# Substitutions in a nanobody against a haloacid dehalogenase-like hydrolase

The target is a bacterial haloacid dehalogenase-like hydrolase.

Target sequence: MKNLYLFDICGTIYRSNTTFDFLEFYLKENKRFKLYRTIYKSFFWKIINRALRSWLHYDLTRTLALRFLKGTSYSELSKQAKLFTEVYLSQVRNIEIYNTIEHLISIDKSKVILVSATIDVVAEAVADSLHCEQYYSTALEYKDGVCTGKMVKDLLGNKCMFLNEQGILHQIKSFFTDDLTDTDVLEYSEIKNIVCYPKTQKRWIKLIAQKKWEVAMLEY

Starting nanobody, numbered sequentially rather than by an antibody scheme: QVQLVESGGGVVQPGRSLRLSCAASGFDSSITYMGWYRQAPGKQRELVARINLLNGKINYADSVKGRFTISRDNSKNTMYLQMNSLKPEDTAVYYCAAWRAGSRGGDPDHWGQGTQVTVSS

A model of the two together, with the target as the first chain:
Amino acid sequence: MKNLYLFDICGTIYRSNTTFDFLEFYLKENKRFKLYRTIYKSFFWKIINRALRSWLHYDLTRTLALRFLKGTSYSELSKQAKLFTEVYLSQVRNIEIYNTIEHLISIDKSKVILVSATIDVVAEAVADSLHCEQYYSTALEYKDGVCTGKMVKDLLGNKCMFLNEQGILHQIKSFFTDDLTDTDVLEYSEIKNIVCYPKTQKRWIKLIAQKKWEVAMLEY
Amino acid sequence: QVQLVESGGGVVQPGRSLRLSCAASGFDSSITYMGWYRQAPGKQRELVARINLLNGKINYADSVKGRFTISRDNSKNTMYLQMNSLKPEDTAVYYCAAWRAGSRGGDPDHWGQGTQVTVSS
């Protein structure tokens, strides 16, 4: 029976790449991170990283960025993620989707699941702010409660495989995403909700026509 | 390899207490939650208690709040469930469980074999 409502976080609930926006929020006074930010915004770095993402499913920029969290306690990261959600993410909500989640949770919160490649402390803070009990996210590694800067689980490009392993892939009534890499999960959703931005509109229109999908397009 | 071994189950009279233990081995850094489930005859498995290993936050099922206490021994990698004021309704197979990081509210990634608790006069 298809009765679950799944929502991506980044670009879907919020007009934000929540992992990178959190890093910029938390590390805004870190000189080494500012220098790294200059490097990964360069033309040549972007080309290299895009190739790695496309061919190897590997985001070098993201992987190296997370290493800046090495040595920070889980408790501090959790505290900062809550502050980030309250201060930054609250100002960049996709209000129609945010209200839909709140409504669904008021009816039956057991049916609402967040699924995102964002990091665990951000996913947890977002879920808590929405009173959402269930989420799946990328997870950082901790030793004795201290972040090592590495990931122990990465949902980037792996949502469909992970949802299948959890036994919920065939129960998806509705899925909301802005991410073209989520088309494999969209295949299993009865109702397909696409959050569409101008830069991805052409690719979404082409894909929908190719797949002969009936979709709900939410344009921002 | 993650292994969870329960002990401490048995037959007790209503109103008495029992203490369950879960010995854990083979944990890697990806395991962030441990907890207890129970399954009564003819019923679905239900969460009893869960603890976040990173910050110590505990969640209890409403049916056991105030009667059951989850705890752990940091030095022995052992989790406990202290069950007080036991009722016949607490009769079930009790399972130790563990979850990997980056999820909440889903099924555990690892289960123990279970230990029987029977509360009868």

Every structure and outcome described here comes from computational prediction rather than measurement.

## L54F/D107N

What happens when the binder takes L54F in CDR2 together with D107N in CDR3?

Result: The pair is predicted to strengthen binding greatly, and this design becomes the incumbent, the best so far and the base for further substitutions. Like the leucine, F54 rests against target Y74 and Y142, but its larger ring also reaches G145. Binder D107 only grazes target Q166, whereas N107 hydrogen-bonds to its backbone.

Elsewhere, binder S29, N52 and G106 gain hydrogen bonds to target Y142, Y74 and Q134, respectively. Binder N55 loses its packing against target Y74, and binder A101 its backbone bond to target K153. This comparison cannot divide the credit between the substitutions.

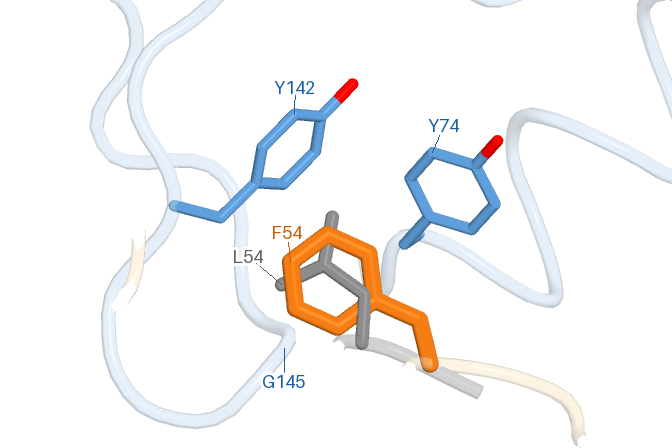
L54F beside target Y74, Y142 and G145, with the old side chain gray, the new one orange and target residues blue. These views use one predicted model apiece and draw its polar contacts as dashes; the text goes by what most predictions agree on, which may be fewer bonds.

## F54Y

Does adding a hydroxyl to the binder's CDR2 ring, through F54Y, make a difference?

Result: The design ranks about level with the incumbent, so F54 stays. Tyrosine meets the same target residues, Y74, Y142 and G145. The shared aromatic ring probably does the work, with the hydroxyl tolerated but adding nothing evident.

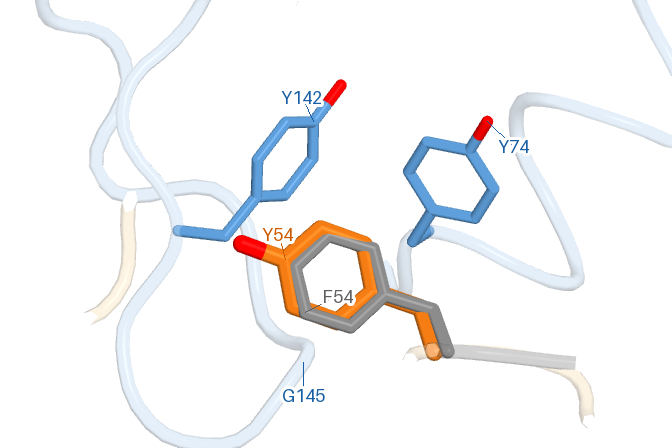
F54Y with target Y74, Y142 and G145.

## A101S

How does the binder fare with A101S, which makes a small CDR3 side chain polar?

Result: It is a poorer predicted binder, and A101 is kept. Both residues make only glancing contact with target D120, A139, L140 and K153, while a light touch shifts from target Y142 to V152. These contacts do not explain the drop. Possibly the hydroxyl gives up water without finding a partner.

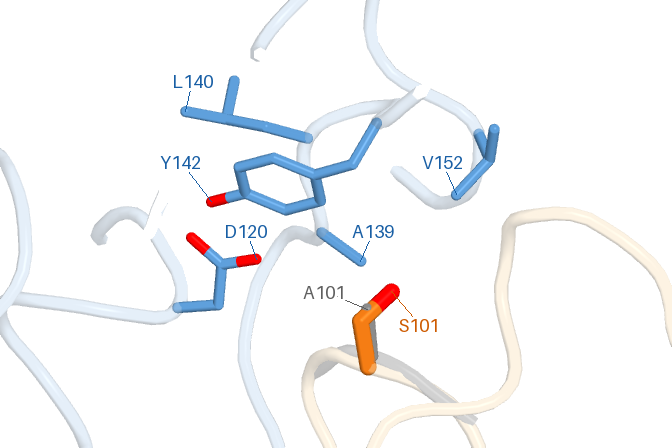
A101S among target D120, A139, L140, Y142 and V152.

## S29T/G102R

What follows from combining S29T in the binder's CDR1 with G102R in its CDR3?

Result: The design ranks far lower, and neither substitution is kept. In the incumbent, S29 hydrogen-bonds to the backbone of target Y142, while the backbone of binder G102 bonds to target S137 and K153. The variant cannot be placed reliably on the target, so its contacts are unknown. Arginine may be too bulky where glycine lies so close to a target strand, although a contribution from S29T cannot be excluded.

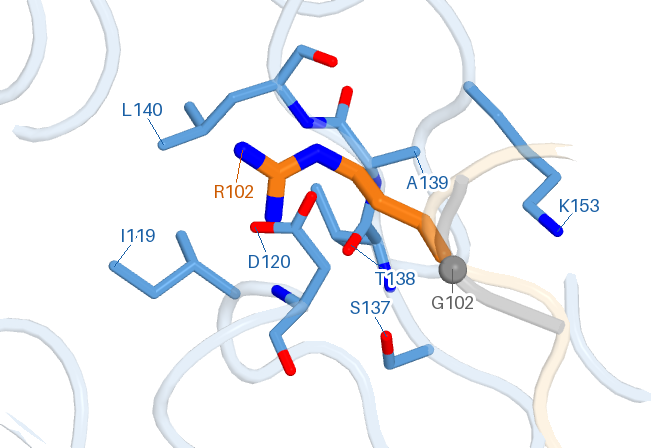
G102R laid onto the incumbent's pose, near target residues including D120, S137, A139 and K153.

## R104Y

What does R104Y, exchanging a positive charge for an aromatic ring in CDR3, do to the binder?

Result: It is predicted to weaken binding sharply, so R104 remains. The arginine forms a salt bridge with target D128, hydrogen-bonds to the backbones of target C132 and E133, and lies against target Y135. Tyrosine keeps the main-chain bond to Y135 and packs against that residue and E133, but loses the other polar contacts.

Binder S30 and A101 gain packing, while binder G106 loses its bond to target Q134. Extra packing apparently cannot replace a charged group that donates hydrogen bonds in several directions.

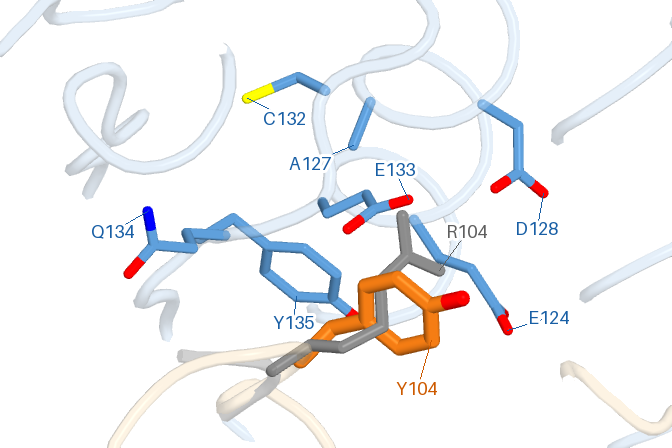
R104Y with nearby target residues, including D128, C132, E133 and Y135.

## S29G

Does it matter if S29G removes a side chain from the binder's CDR1?

Result: Predicted binding is essentially unchanged, and the incumbent keeps S29. Glycine gives up the hydrogen bond to the backbone of target Y142 and merely brushes that residue. The bond seems to be worth little, perhaps because water serves as an equally good partner.

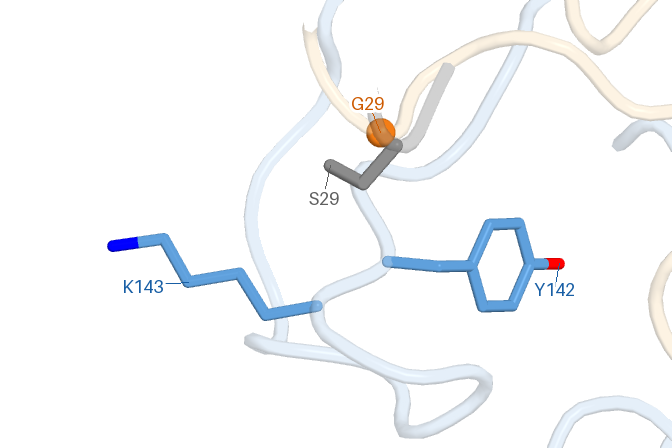
S29G next to target Y142 and K143.

## N107T

Where does the binder rank with N107T, a swap between neutral polar residues in CDR3?

Result: It ranks lower, and N107 is retained. Threonine makes only faint contact with target Y136 and Q166, losing asparagine's hydrogen bond to the Q166 backbone. The bond from binder G106 to target Q134 also disappears. Threonine can donate a hydrogen bond, but its shorter, branched side chain probably cannot put the donor in the same place.

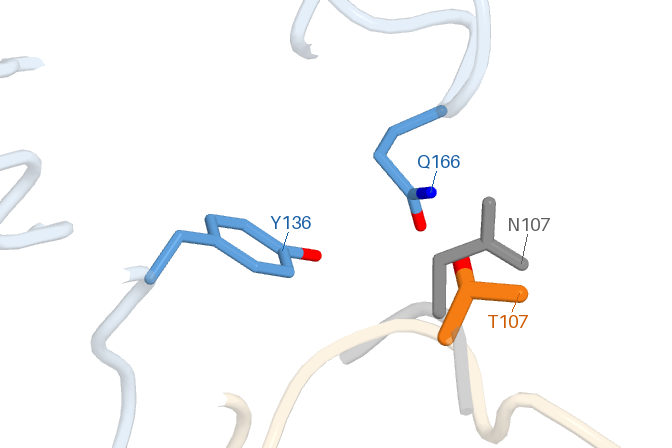
N107T alongside target Y136 and Q166.

## R104M

How does a long, flexible, uncharged side chain perform in the binder's CDR3, as in R104M?

Result: This is a much poorer predicted binder, and the incumbent stands. Methionine packs against target E133 and Y135 and preserves the main-chain bond to Y135. It cannot make arginine's salt bridge to target D128 or its bonds to the C132 and E133 backbones.

Other contacts rearrange: binder S30, A101 and G102 gain interactions, while binder G102 and G106 lose bonds to target K153 and Q134. Since tyrosine and methionine lose the same side-chain bonds, the site likely depends on arginine's charged tip.

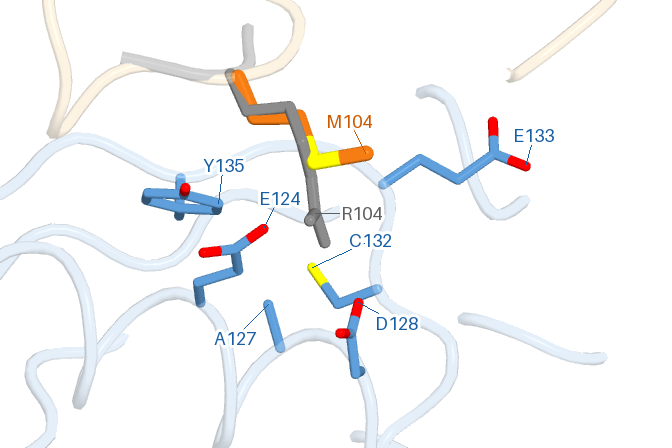
R104M with target E124, A127, D128, C132, E133 and Y135.

## G102A

What is the effect of G102A, which adds a single methyl group to the binder's CDR3?

Result: The substitution is predicted to weaken binding greatly, so G102 stays. Alanine keeps the main-chain bond to target S137 and packs against target A139, but loses the backbone bond to target K153. Binder S103 also loses its bond to K153, and binder G106 its bond to target Q134. Even a methyl group appears to disturb how the loop sits, which is consistent with the outcome of S29T/G102R.

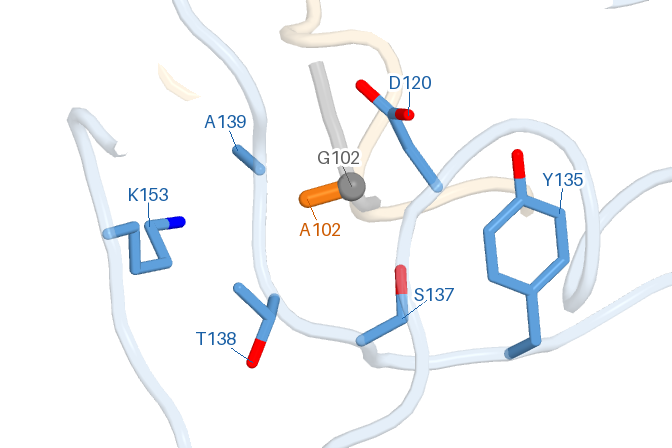
G102A amid target D120, Y135, S137, T138, A139 and K153.

## F54V/S103L

How does the binder respond to a smaller CDR2 residue and a larger CDR3 residue, in F54V/S103L?

Result: The design ranks below the incumbent, and both substitutions are dropped. V54 still contacts target Y74 but no longer reaches Y142 or G145. Binder L103 keeps serine's contact with target Y136 and adds Q166, at the cost of the hydrogen bond to target K153.

Binder S30 and N107 gain contacts, while the bond from binder G106 to target Q134 is lost. Either reduced packing at 54 or the missing hydroxyl at 103 could account for the decline.

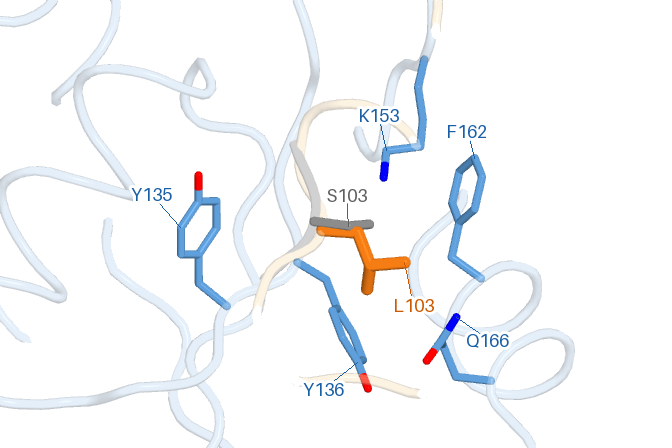
S103L with target Y135, Y136, K153, F162 and Q166.

## Y33E/G106I

What comes of pairing Y33E in the binder's CDR1 with G106I in its CDR3?

Result: Together they make a poorer predicted binder, and neither is carried forward. Binder Y33 hydrogen-bonds to target E124, whereas E33 sets a negative charge beside that acidic residue. Binder I106 packs against target Q134 in place of glycine's backbone bond, and binder S103 loses its bond to target K153. Charge repulsion and a disturbed loop are both plausible causes, but this design cannot separate them.

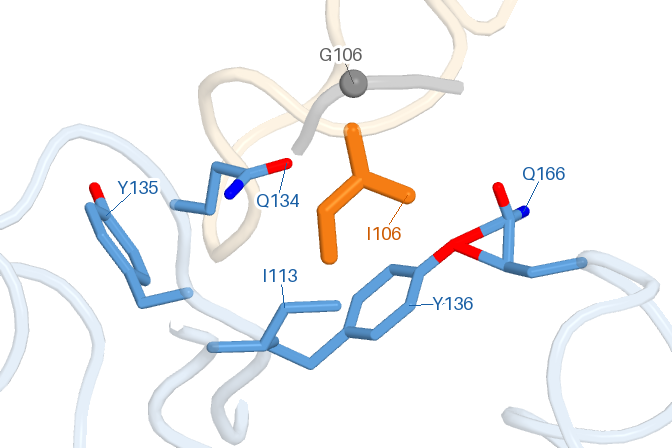
G106I near target I113, Q134, Y135, Y136 and Q166.

## N55T

Does N55T, putting a branched side chain into the binder's CDR2, alter the ranking?

Result: The design ranks higher and becomes the incumbent. Asparagine only skims Y74, S75 and S78 on a target helix, while threonine settles against Y74 and S75. Its compact, methyl-bearing shape may fit this surface better. The gain comes even though binder N52 loses its hydrogen bond to target Y74, and binder F54 its packing against target Y142.

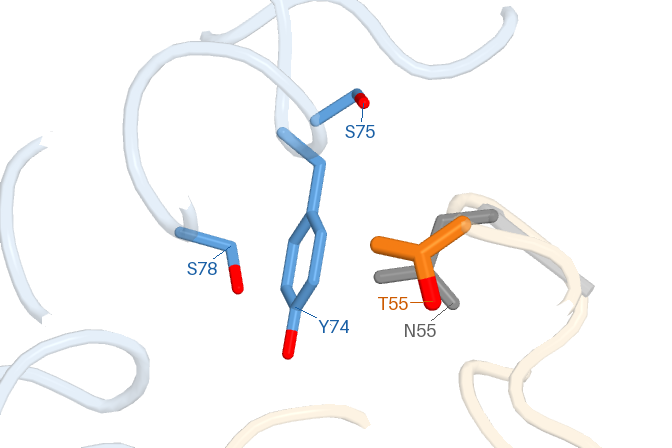
N55T beside target Y74, S75 and S78.

## S30N

What changes when S30N replaces a hydroxyl with an amide in the binder's CDR1?

Result: S30N is predicted to strengthen binding, and this design takes over as the incumbent. Serine has no consistent contact with the target, whereas asparagine hydrogen-bonds to the backbones of target L140 and Y142. The longer side chain probably spans a gap to this loop, whose main chain offers polar partners.

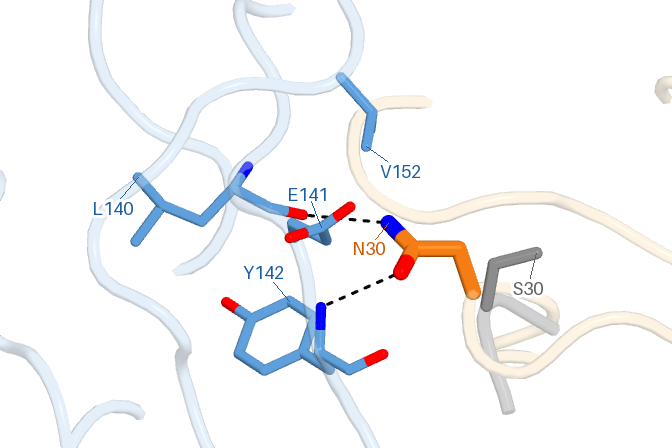
S30N with target L140, E141, Y142 and V152.

## N107D

How does the binder fare when N107D restores the starting aspartate in CDR3?

Result: It ranks far lower, so N107 stays. In the incumbent, asparagine hydrogen-bonds to both the backbone and the side chain of target Q166. Aspartate loses these bonds and only grazes target Y136, and binder T55 loses its packing against target S75.

The two side chains are similar in shape, so the likely cause is the loss of the amide donor, the added negative charge, or both. This suggests that D107N contributes to the gain from L54F/D107N, although the surrounding sequence now differs.

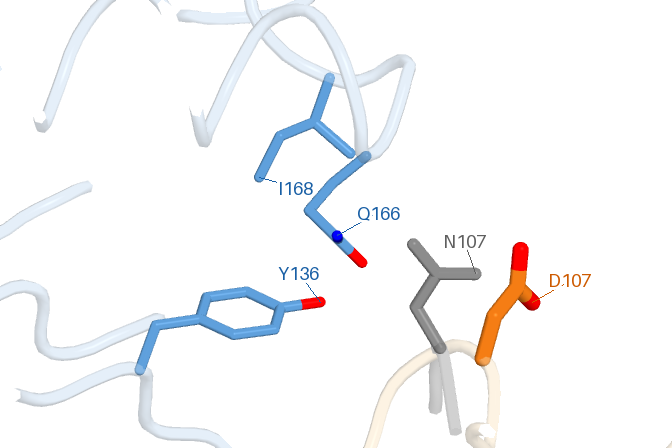
N107D near target Y136, Q166 and I168.

## The design carrying S30N/L54F/N55T/D107N

The best design overall carries S30N/L54F/N55T/D107N. It is a far better predicted binder than the start, and its interface is modelled with confidence.

Final sequence: QVQLVESGGGVVQPGRSLRLSCAASGFDSNITYMGWYRQAPGKQRELVARINLFTGKINYADSVKGRFTISRDNSKNTMYLQMNSLKPEDTAVYYCAAWRAGSRGGNPDHWGQGTQVTVSS

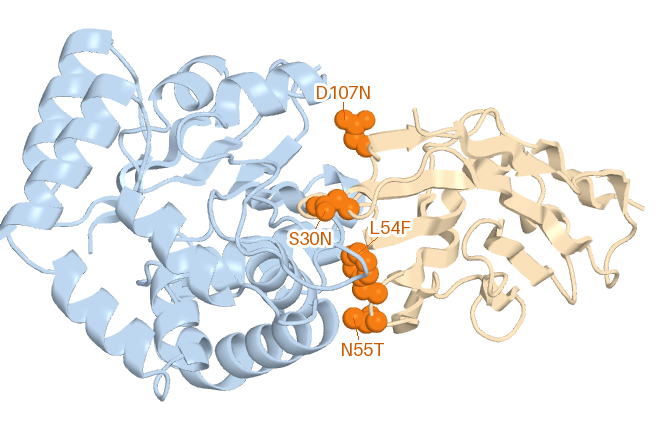
The whole final complex, with the target pale blue, the binder pale orange and side chains that differ from the start as orange spheres.

## What this target wants from a binder

The predictions favor a CDR3 that lies closely along the target strand from Q134 to T138. The clearest preferences in the binder are glycine at 102, apparently for close backbone approach; arginine at 104, for target D128 and the nearby backbone; and asparagine at 107, for target Q166. Alanine is preferred to serine at binder position 101. Binder S103 and G106 also supply hydrogen bonds, though each is changed only in a paired design.

In the binder's other loops, the predictions favor asparagine at 30, reaching the target backbone at L140 and Y142, and threonine at 55, against target Y74 and S75. Phenylalanine and tyrosine serve about equally at binder position 54, as do serine and glycine at 29. Acidic target residues also find partners in the final model: binder Y33 and N52 hydrogen-bond to target E124, while binder R50 and K57 form salt bridges with target E133 and D128. None of these binder positions is tested alone.

The changes to avoid in the binder are added bulk at 102, uncharged replacements for R104, aspartate or threonine at 107, and probably a negative charge facing target E124. Across these CDR3 variants, designs that trade hydrogen bonds for packing consistently rank lower.